The target is a bacterial heme-binding protein.

Target sequence: MLELHSLGLEEAMQAIAAGEAAAARLGLPMAFAVADVSAELIAATRMDGGHPRLLRHSIRKAYTSATMCRNTLWFRRDLEDRLGNLEQWGDPELTTLPGGLVVRSDRGFVGAVGASGGGDKDEEVAHIMVRAMGFEPLIDPRGPAGPES

Starting antibody Fv, numbered sequentially along each chain: VH: DVQLQESGPSLVKPSQTLSLTCSVTGDSKTRAYKSWIRKFPGNRLEYMGFVDSQDDTYYNPSLKSRISITRDTSKNQYYLDLNSVTTEDTATYYCANYQLGYWGQGTLVTVSA VL: DIVLTQSPATLSVTPGNSVSLSCRASQSISSFLHWYQQKSHESPRLLIKYASELNSGIPSRFSGSGSGTDFTLSINSVETEDFGMYFCQQFYDFPLTFGGGTKLEIK

In silico complex, binder last:
């Protein structure tokens, strides 16, 4: 018997509301997405004035982070280092664009968020979304230098 | 309230292993991630590493194979071992949560012959 | 490693005046920077999160600004309890790193 812990609609709406408030403070029309532990979309929104591609990008960022159990920025680094190229994974929904963040709890992985339309601010807004759900955004400890055992 | 308390010897001889304990009490909302940081004479701070909720460890490359961070979840304690110390390892040692929002009081460890 | 350079190393101020402390990163770290205060014989105290977010319980005379490589901690109308060391710390990439500190002292 398998027991899974996942983000739900309540967490997703909290994250999206925080992302929209942050985007409003930045003066940028953005889009947001939240995926569950199985990488299935829970909710996604696009602010008025945001290009339709932003919604699709946010959905792909949340999907990628949930599927790969890592931030999209970390996925890009891992591809460059050891996971091959994106085409080898055979999944056209995967993306390496920054702004996708994995969400983890004390029970492990529970889902992911995605934010688009902020350029350099996508990562910051995604951090705000994760914190709004009551979770801590994580830094990939395997960064440029990586931990050594 | 979350409280972190460092304990261990205040004096260690060169070439020995420095061993410290961090005891955590209070709210578990701070996650299972705990970090070790040290402050050298002259006010330089160095992040040493952390242990995550899966017992994976992440160490500052500057410390390489000298450092070991472990935990005992039944006691809610986190441990630092630093091998082959020299006088350059004299510092005040702190434990903290991962985002460094909650710090212990610190314990001064002097490495001297 | 990402290097954080704080300036000035020491800042002398008369209570009641305002000051600004600088932190410069060796590469862009977005807004992923915290500010800490450490008084004599105390542990570091988190003041500012994410470059500009005031931590709970911190007086409103403290504020932070900046993004990218240049960051500023400002203290309006410095009070006598504000003297001590101030550190910036980045959490953009591992390992986490700290600036060298600015000592705020009475003029």
């Amino acid at each position: 018997m398998l027991e899974l812990h996942s983000l739900g609609l309540e967490e997703a709406m909290q994250a999206i509301a925080a992302g929209e408030a942050a985007a409003a403070r930045l003066g940028l029309p953005m889009a947001f997405a939240v995926a569950d532990v199985s990488a299935e979309l829970i909710a996604a929104t696009r602010m008025d004035g945001g290009h339709p591609r932003l919604l699709r990008h946010s959905i792909r960022k949340a999907y990628t982070s949930a599927t790969m159990c890592r931030n999209t920025l970390w996925f890009r680094r891992d591809l460059e280092d050891r996971l091959g190229n994106l085409e080898q994974w055979g999944d056209p929904e995967l993306t390496t664009l920054p702004g996708g963040l994995v969400v983890r709890s004390d029970r492990g992985f529970v889902g992911a968020v995605g934010a688009s339309g902020g350029g350099d601010k996508d990562e910051e807004v995604a951090h705000i979304m994760v914190r709004a759900m009551g979770f801590e955004p994580l830094i990939d400890p395997r960064g440029p230098a990586g931990p050594e055992s | 309230d979350v409280q972190l308390q460092e304990s261990g010897p205040s004096l260690v001889k060169p070439s020995q292993t420095l061993s410290l304990t961090c005891s955590v009490t209070g709210d578990s909302k701070t996650r299972a991630y705990k970090s070790w940081i040290r402050k050298f004479p002259g006010n330089r701070l160095e992040y040493m590493g952390f242990v995550d909720s899966q017992d994976d460890t992440y160490y500052n490359p500057s410390l390489k194979s000298r450092i070991s961070i472990t935990r005992d979840t039944s006691k809610n304690q986190y441990y630092l071992d630093l091998n082959s110390v020299t006088t350059e390892d004299t510092a005040t040692y702190y434990c903290a949560n991962y985002q460094l929002g909650y710090w212990g009081q610190g314990t001064l460890v002097t490495v001297s012959a | 490693d990402i290097v954080l350079t704080q300036s000035p190393a020491t800042l002398s101020v008369t209570p009641g005046n305002s000051v600004s402390l600088s932190c410069r990163a060796s590469q862009s770290i977005s807004s992923f920077l915290h500010w800490y205060q450490q008084k004599s014989h105390e542990s570091p105290r988190l003041l500012i999160k994410y470059a500009s977010e005031l931590n709970s319980g911190i007086p409103s005379r403290f504020s932070g600004s900046g993004s990218g490589t240049d960051f500023t901690l400002s203290i309006n109308s410095v009070e006598t309890e504000d003297f001590g060391m101030y550190f910036c710390q980045q959490f953009y990439d591992f390992p986490l790193t700290f600036g060298g500190g600015t000592k705020l002292e009475i003029k």

All structures and binding effects here are model predictions, and experiments might show otherwise.

What is the predicted effect on binding of light E53Y, which replaces a CDR-L2 glutamate salt-bridged to target R131?

Result: Decline, and a large one relative to the starting design, our reference. The variant has no reliable pose. Tyrosine lacks the negative charge that probably holds this loop to the arginine.

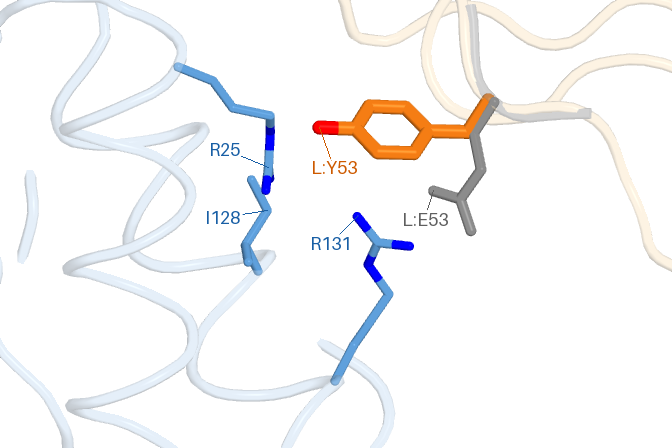
Light E53Y overlaid on the earlier pose near target R25, I128 and R131, with the old side chain gray, the new one orange and target residues blue. Only one of the repeated predictions is pictured each time, with dashes for its possible hydrogen bonds; only those that persist from model to model count as bonds in the text.

Does light F91V, which shrinks a CDR-L3 side chain resting on target I139, reduce predicted binding?

Result: Yes, it reduces it, and the placement of the antibody becomes uncertain. Valine is hydrophobic too, but may be too short to cover I139.

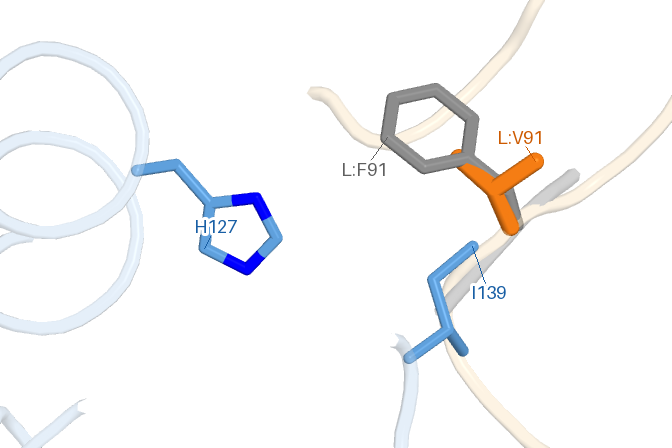
Light F91V with target H127 and I139.

In CDR-L1, light F32 lies against target E123, E124 and H127. Does F32S improve predicted binding?

Result: No, it makes binding much worse, leaving no dependable pose. A small polar serine probably cannot replace the broad ring along this helix.

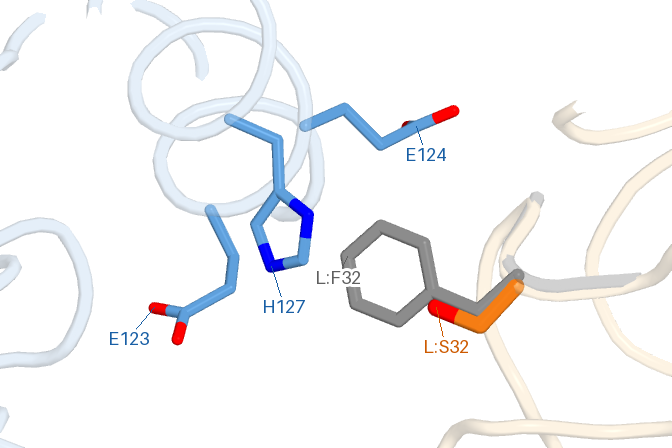
Light F32S overlaid on the earlier pose beside target E123, E124 and H127.

Heavy Y33 (CDR-H1) and Y98 (CDR-H3) both touch target L138, and Y98 hydrogen-bonds to the target's I139 backbone. Light S31 (CDR-L1) hydrogen-bonds to target E124. How does a variant with heavy Y33F, heavy Y98R and light S31M compare in predicted affinity?

Result: It falls far short of the reference and finds no settled position. Lost hydrogen bonds may contribute, but no single edit can be blamed.

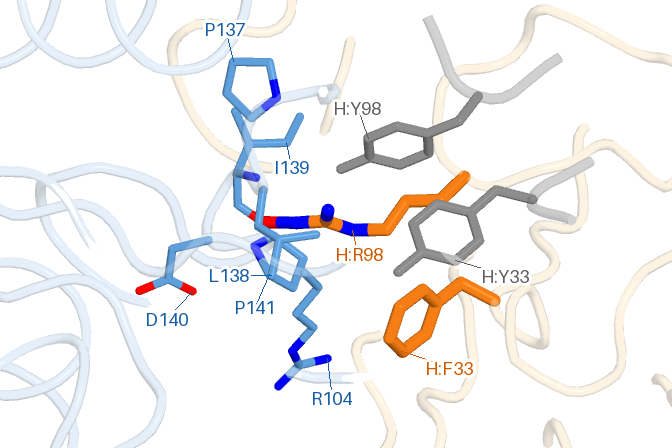
Heavy Y98R and Y33F with target R104 and P137 through P141.

Light F94, in CDR-L3, sits against target P141. Is the F94M variant predicted to bind more strongly?

Result: Yes, it appears to, and it becomes the reference. Methionine contacts target I139 instead, suggesting that a flexible side chain fits this stretch better than a rigid ring.

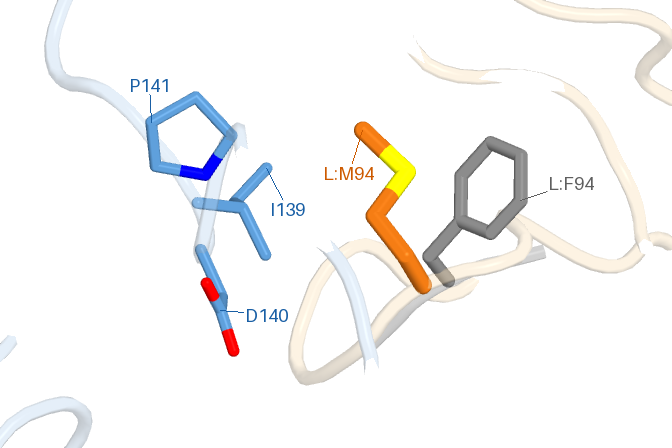
Light F94M with target I139, D140 and P141.

Does light E53N, which puts a neutral amide in place of the CDR-L2 acid paired with target R131, improve modelled complementarity?

Result: No, predicted binding worsens sharply, and no convincing pose emerges. Since both tyrosine and asparagine fare badly, polarity without charge seems insufficient.

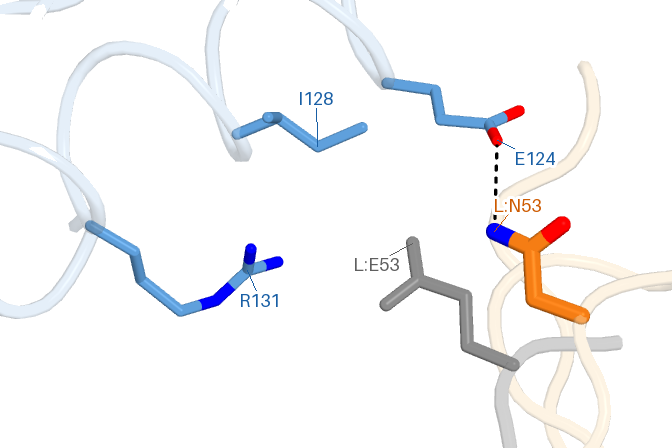
Light E53N with target E124, I128 and R131.

In CDR-H3, heavy Y98 touches target L138 and bonds to the I139 backbone, while heavy Q99 grazes target E136 and P137. Light Y92, in CDR-L3, just brushes target I139. What do heavy Y98G, heavy Q99M and light Y92R together do to predicted binding?

Result: Improvement, and all three edits enter the reference. The backbones of heavy G98 and M99 hydrogen-bond to target E136, M99 lies against target E136, P137 and I139, and light R92 forms a salt bridge with target E123. CDR-H1 also gains contacts with target R104, S105 and D106. Removing the heavy Y98 ring may let the heavy chain settle closer, though this variant cannot separate the edits.

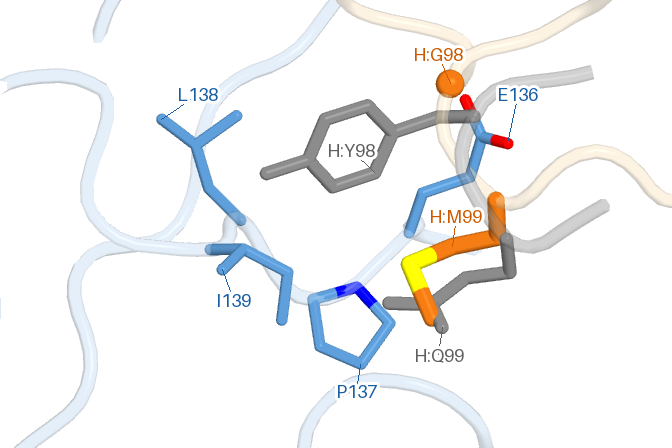
Heavy Q99M and Y98G with target E136 through I139.

Heavy G98 now bonds to target E136 through its backbone. Does G98N reduce predicted binding?

Result: Yes, greatly. Asparagine touches E136 without that bond, and CDR-H1 loses contacts with target R104, S105 and G134. This arrangement seems to leave little room for a side chain here.

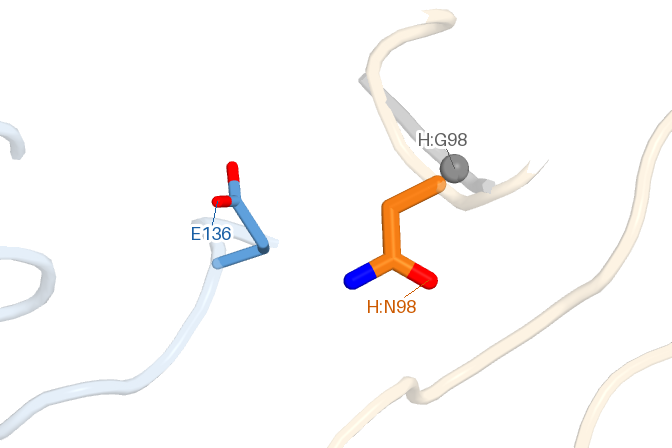
Heavy G98N with target E136.

Does light R92Y, which restores the original tyrosine in place of the arginine paired with target E123, improve predicted binding?

Result: No, it is roughly neutral, and the reference keeps R92. Tyrosine makes no lasting contact, and light S31 loses a hydrogen bond to target E124. The salt bridge looks dispensable, so the earlier gain probably came from the heavy-chain pair.

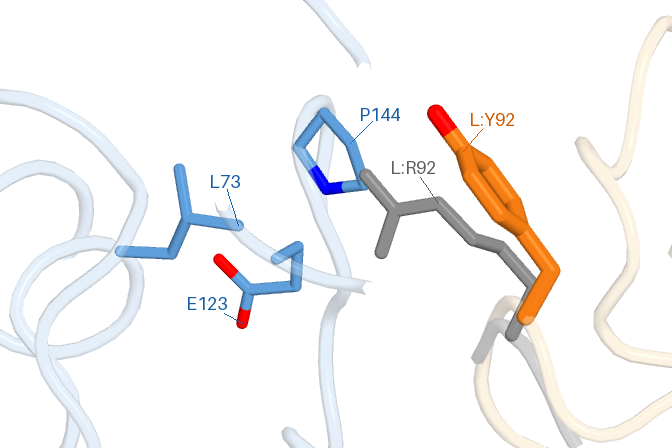
Light R92Y with target L73, E123 and P144.

Heavy Y33, in CDR-H1, contacts target L138 and hydrogen-bonds to the target's P137 backbone. How does Y33Q compare in predicted affinity?

Result: It outperforms the reference and replaces it. Glutamine keeps the L138 contact without the hydrogen bond. Heavy S28 takes over from K29 in bonding to the target's D106 backbone, while heavy K29 engages target M133 and G134, and heavy T30 lets go of G134. A slimmer side chain may allow the loop to seat better.

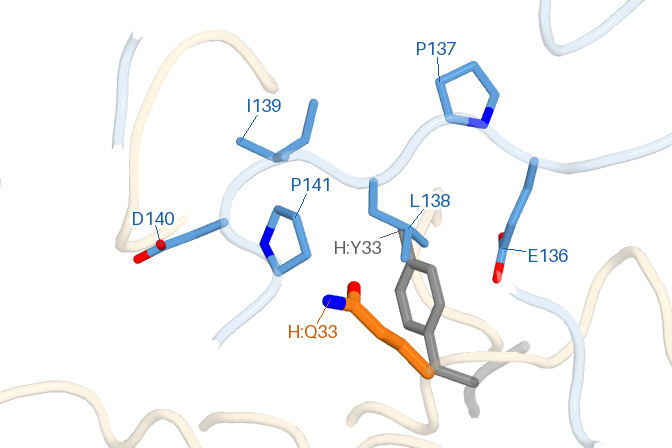
Heavy Y33Q with target E136 through P141.

In CDR-H2, heavy S53 hydrogen-bonds to the backbone of target S105 and touches target D106. Is S53G predicted to bind more strongly?

Result: No, it appears to bind more weakly. Glycine keeps no steady contact, and CDR-H1 loses bonds to target D106 and E136. A small side chain against D106 may help steady both loops.

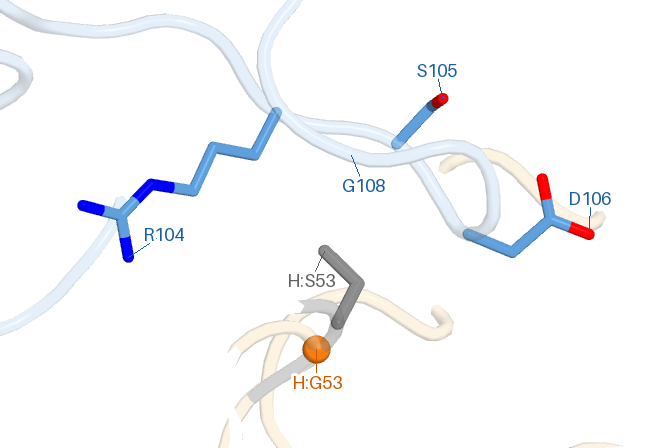
Heavy S53G with target R104, S105, D106 and G108.

Does light F91Y, which adds a hydroxyl to the CDR-L3 ring touching target I139, improve modelled complementarity?

Result: No, predicted binding worsens greatly. The ring shifts to target H127. Heavy Q33 and F50 pick up target I139, but CDR-H1 bonds to target E136 disappear, as does the salt bridge between heavy D52 and target R104. Taken with valine, this suggests a site that needs a full-sized, nonpolar ring.

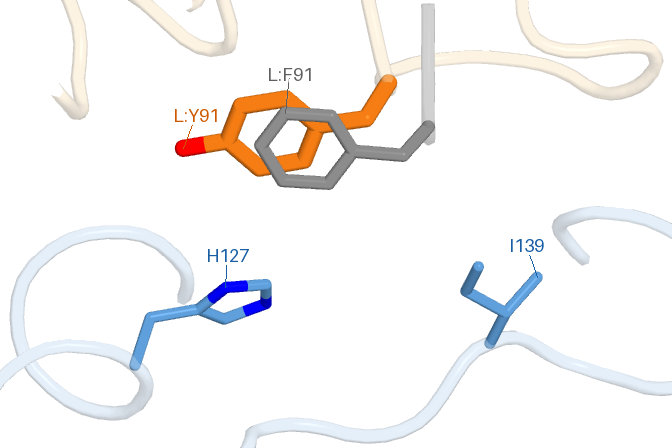
Light F91Y with target H127 and I139.

Light Y50, in CDR-L2, hydrogen-bonds to target H127 and lies against both H127 and R131. What does Y50S do to predicted binding?

Result: Decline, a steep one. Serine only grazes R131, and bonds to target E124 and E136 are lost despite new heavy-chain contacts with target I139 and P141. Serine keeps a hydroxyl but probably lacks the reach and surface that the ring supplies.

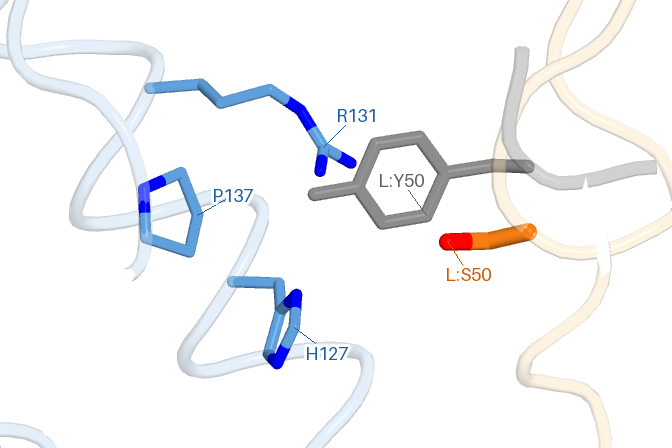
Light Y50S with target H127, R131 and P137.

Does heavy G98H, at a CDR-H3 glycine now only lightly touching target E136, reduce predicted binding?

Result: Yes, it reduces it severely. Histidine reaches target I139, but CDR-H1 loses contacts with target D106, M133 and G134. As with asparagine, added bulk seems to displace the neighbouring loop, so a residue can matter while touching very little.

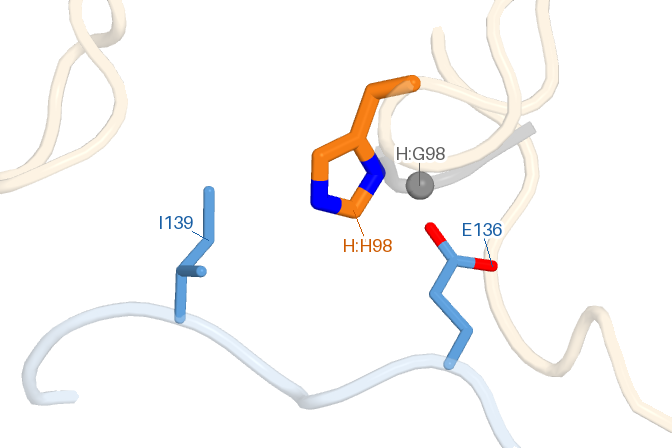
Heavy G98H near target E136 and I139, with the old binder overlaid on the new pose.

Heavy D56, in CDR-H2, rests against target R142. Does D56W improve predicted binding?

Result: No, it makes binding worse. Tryptophan merely skims target R70 and R104, and CDR-H1 rearranges its contacts. A small acid probably suits these arginine-rich surroundings better than a bulky neutral ring.

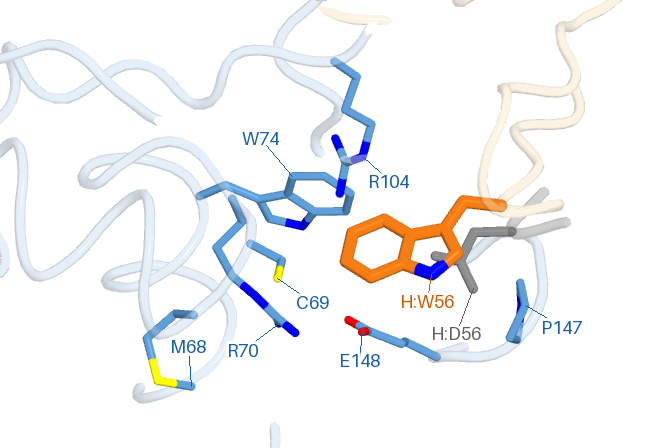
Heavy D56W with target R70, W74, R104 and nearby residues.

Heavy K34 (CDR-H1) forms a salt bridge with target D106, heavy S53 (CDR-H2) contacts target S105 and D106, and light M94 (CDR-L3) now only brushes target I139 and D140. How does a variant with heavy K34H, heavy S53T and light M94K compare in predicted affinity?

Result: It matches the reference closely, and the edits are not kept. Heavy H34 makes no stable contact, and heavy T53 touches D106 without the bond to S105. Light K94 lies along target I139 and D140 and hydrogen-bonds to the backbones of D140 and R142. Other heavy-chain contacts shift from target E136 and R104 toward I139. Gains and losses may cancel.

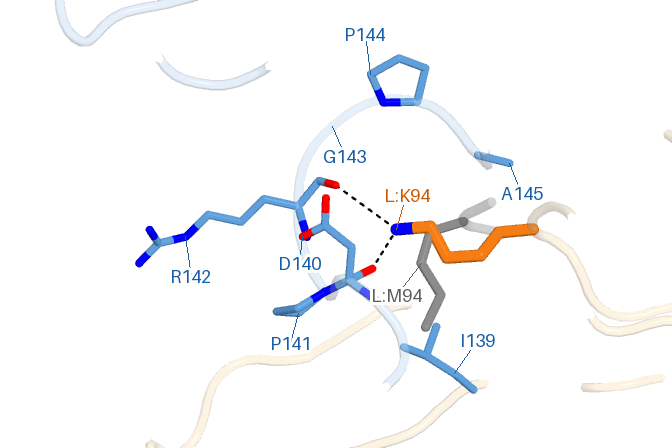
Light M94K with target I139 through A145.

The best design carries heavy Y33Q, Y98G and Q99M with light Y92R and F94M. It is predicted to bind far better than the start, with a confidently modelled interface.

Final sequence: VH: DVQLQESGPSLVKPSQTLSLTCSVTGDSKTRAQKSWIRKFPGNRLEYMGFVDSQDDTYYNPSLKSRISITRDTSKNQYYLDLNSVTTEDTATYYCANGMLGYWGQGTLVTVSA VL: DIVLTQSPATLSVTPGNSVSLSCRASQSISSFLHWYQQKSHESPRLLIKYASELNSGIPSRFSGSGSGTDFTLSINSVETEDFGMYFCQQFRDMPLTFGGGTKLEIK

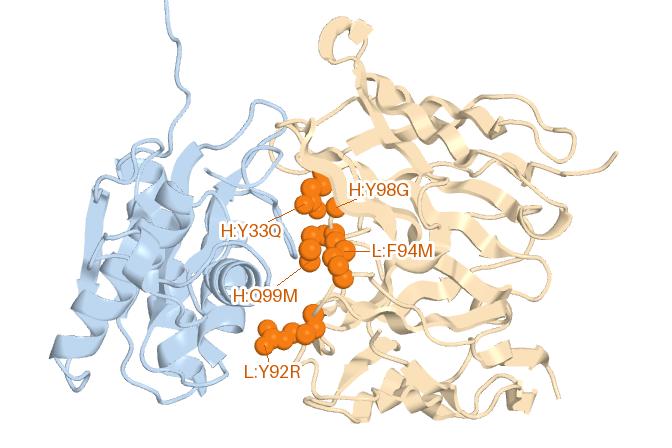
The final complex, with the target pale blue, the binder pale orange and side chains that differ from the start as orange spheres.

Against this target, the predictions favor a light chain that meets the E123 to R131 stretch with aromatic rings at light 32 and 50 and an acid at light 53. Target I139 is best served by phenylalanine at light 91, with methionine preferred to phenylalanine at light 94. The salt bridge from light R92 appears optional.

On the heavy chain, they favor letting CDR-H1 lie against target R104 to D106 and M133 to E136. That goes with glycine at heavy 98, paired with methionine at 99 along target E136 to I139, and glutamine at 33 beside target L138. A small hydroxyl-bearing residue suits heavy 53, and aspartate suits heavy 56.

The predictions argue against neutralizing light E53, shrinking the light-chain rings at 32, 50 and 91, adding a hydroxyl at light 91, stripping the side chain from heavy 53, or adding bulk at heavy 56 or 98.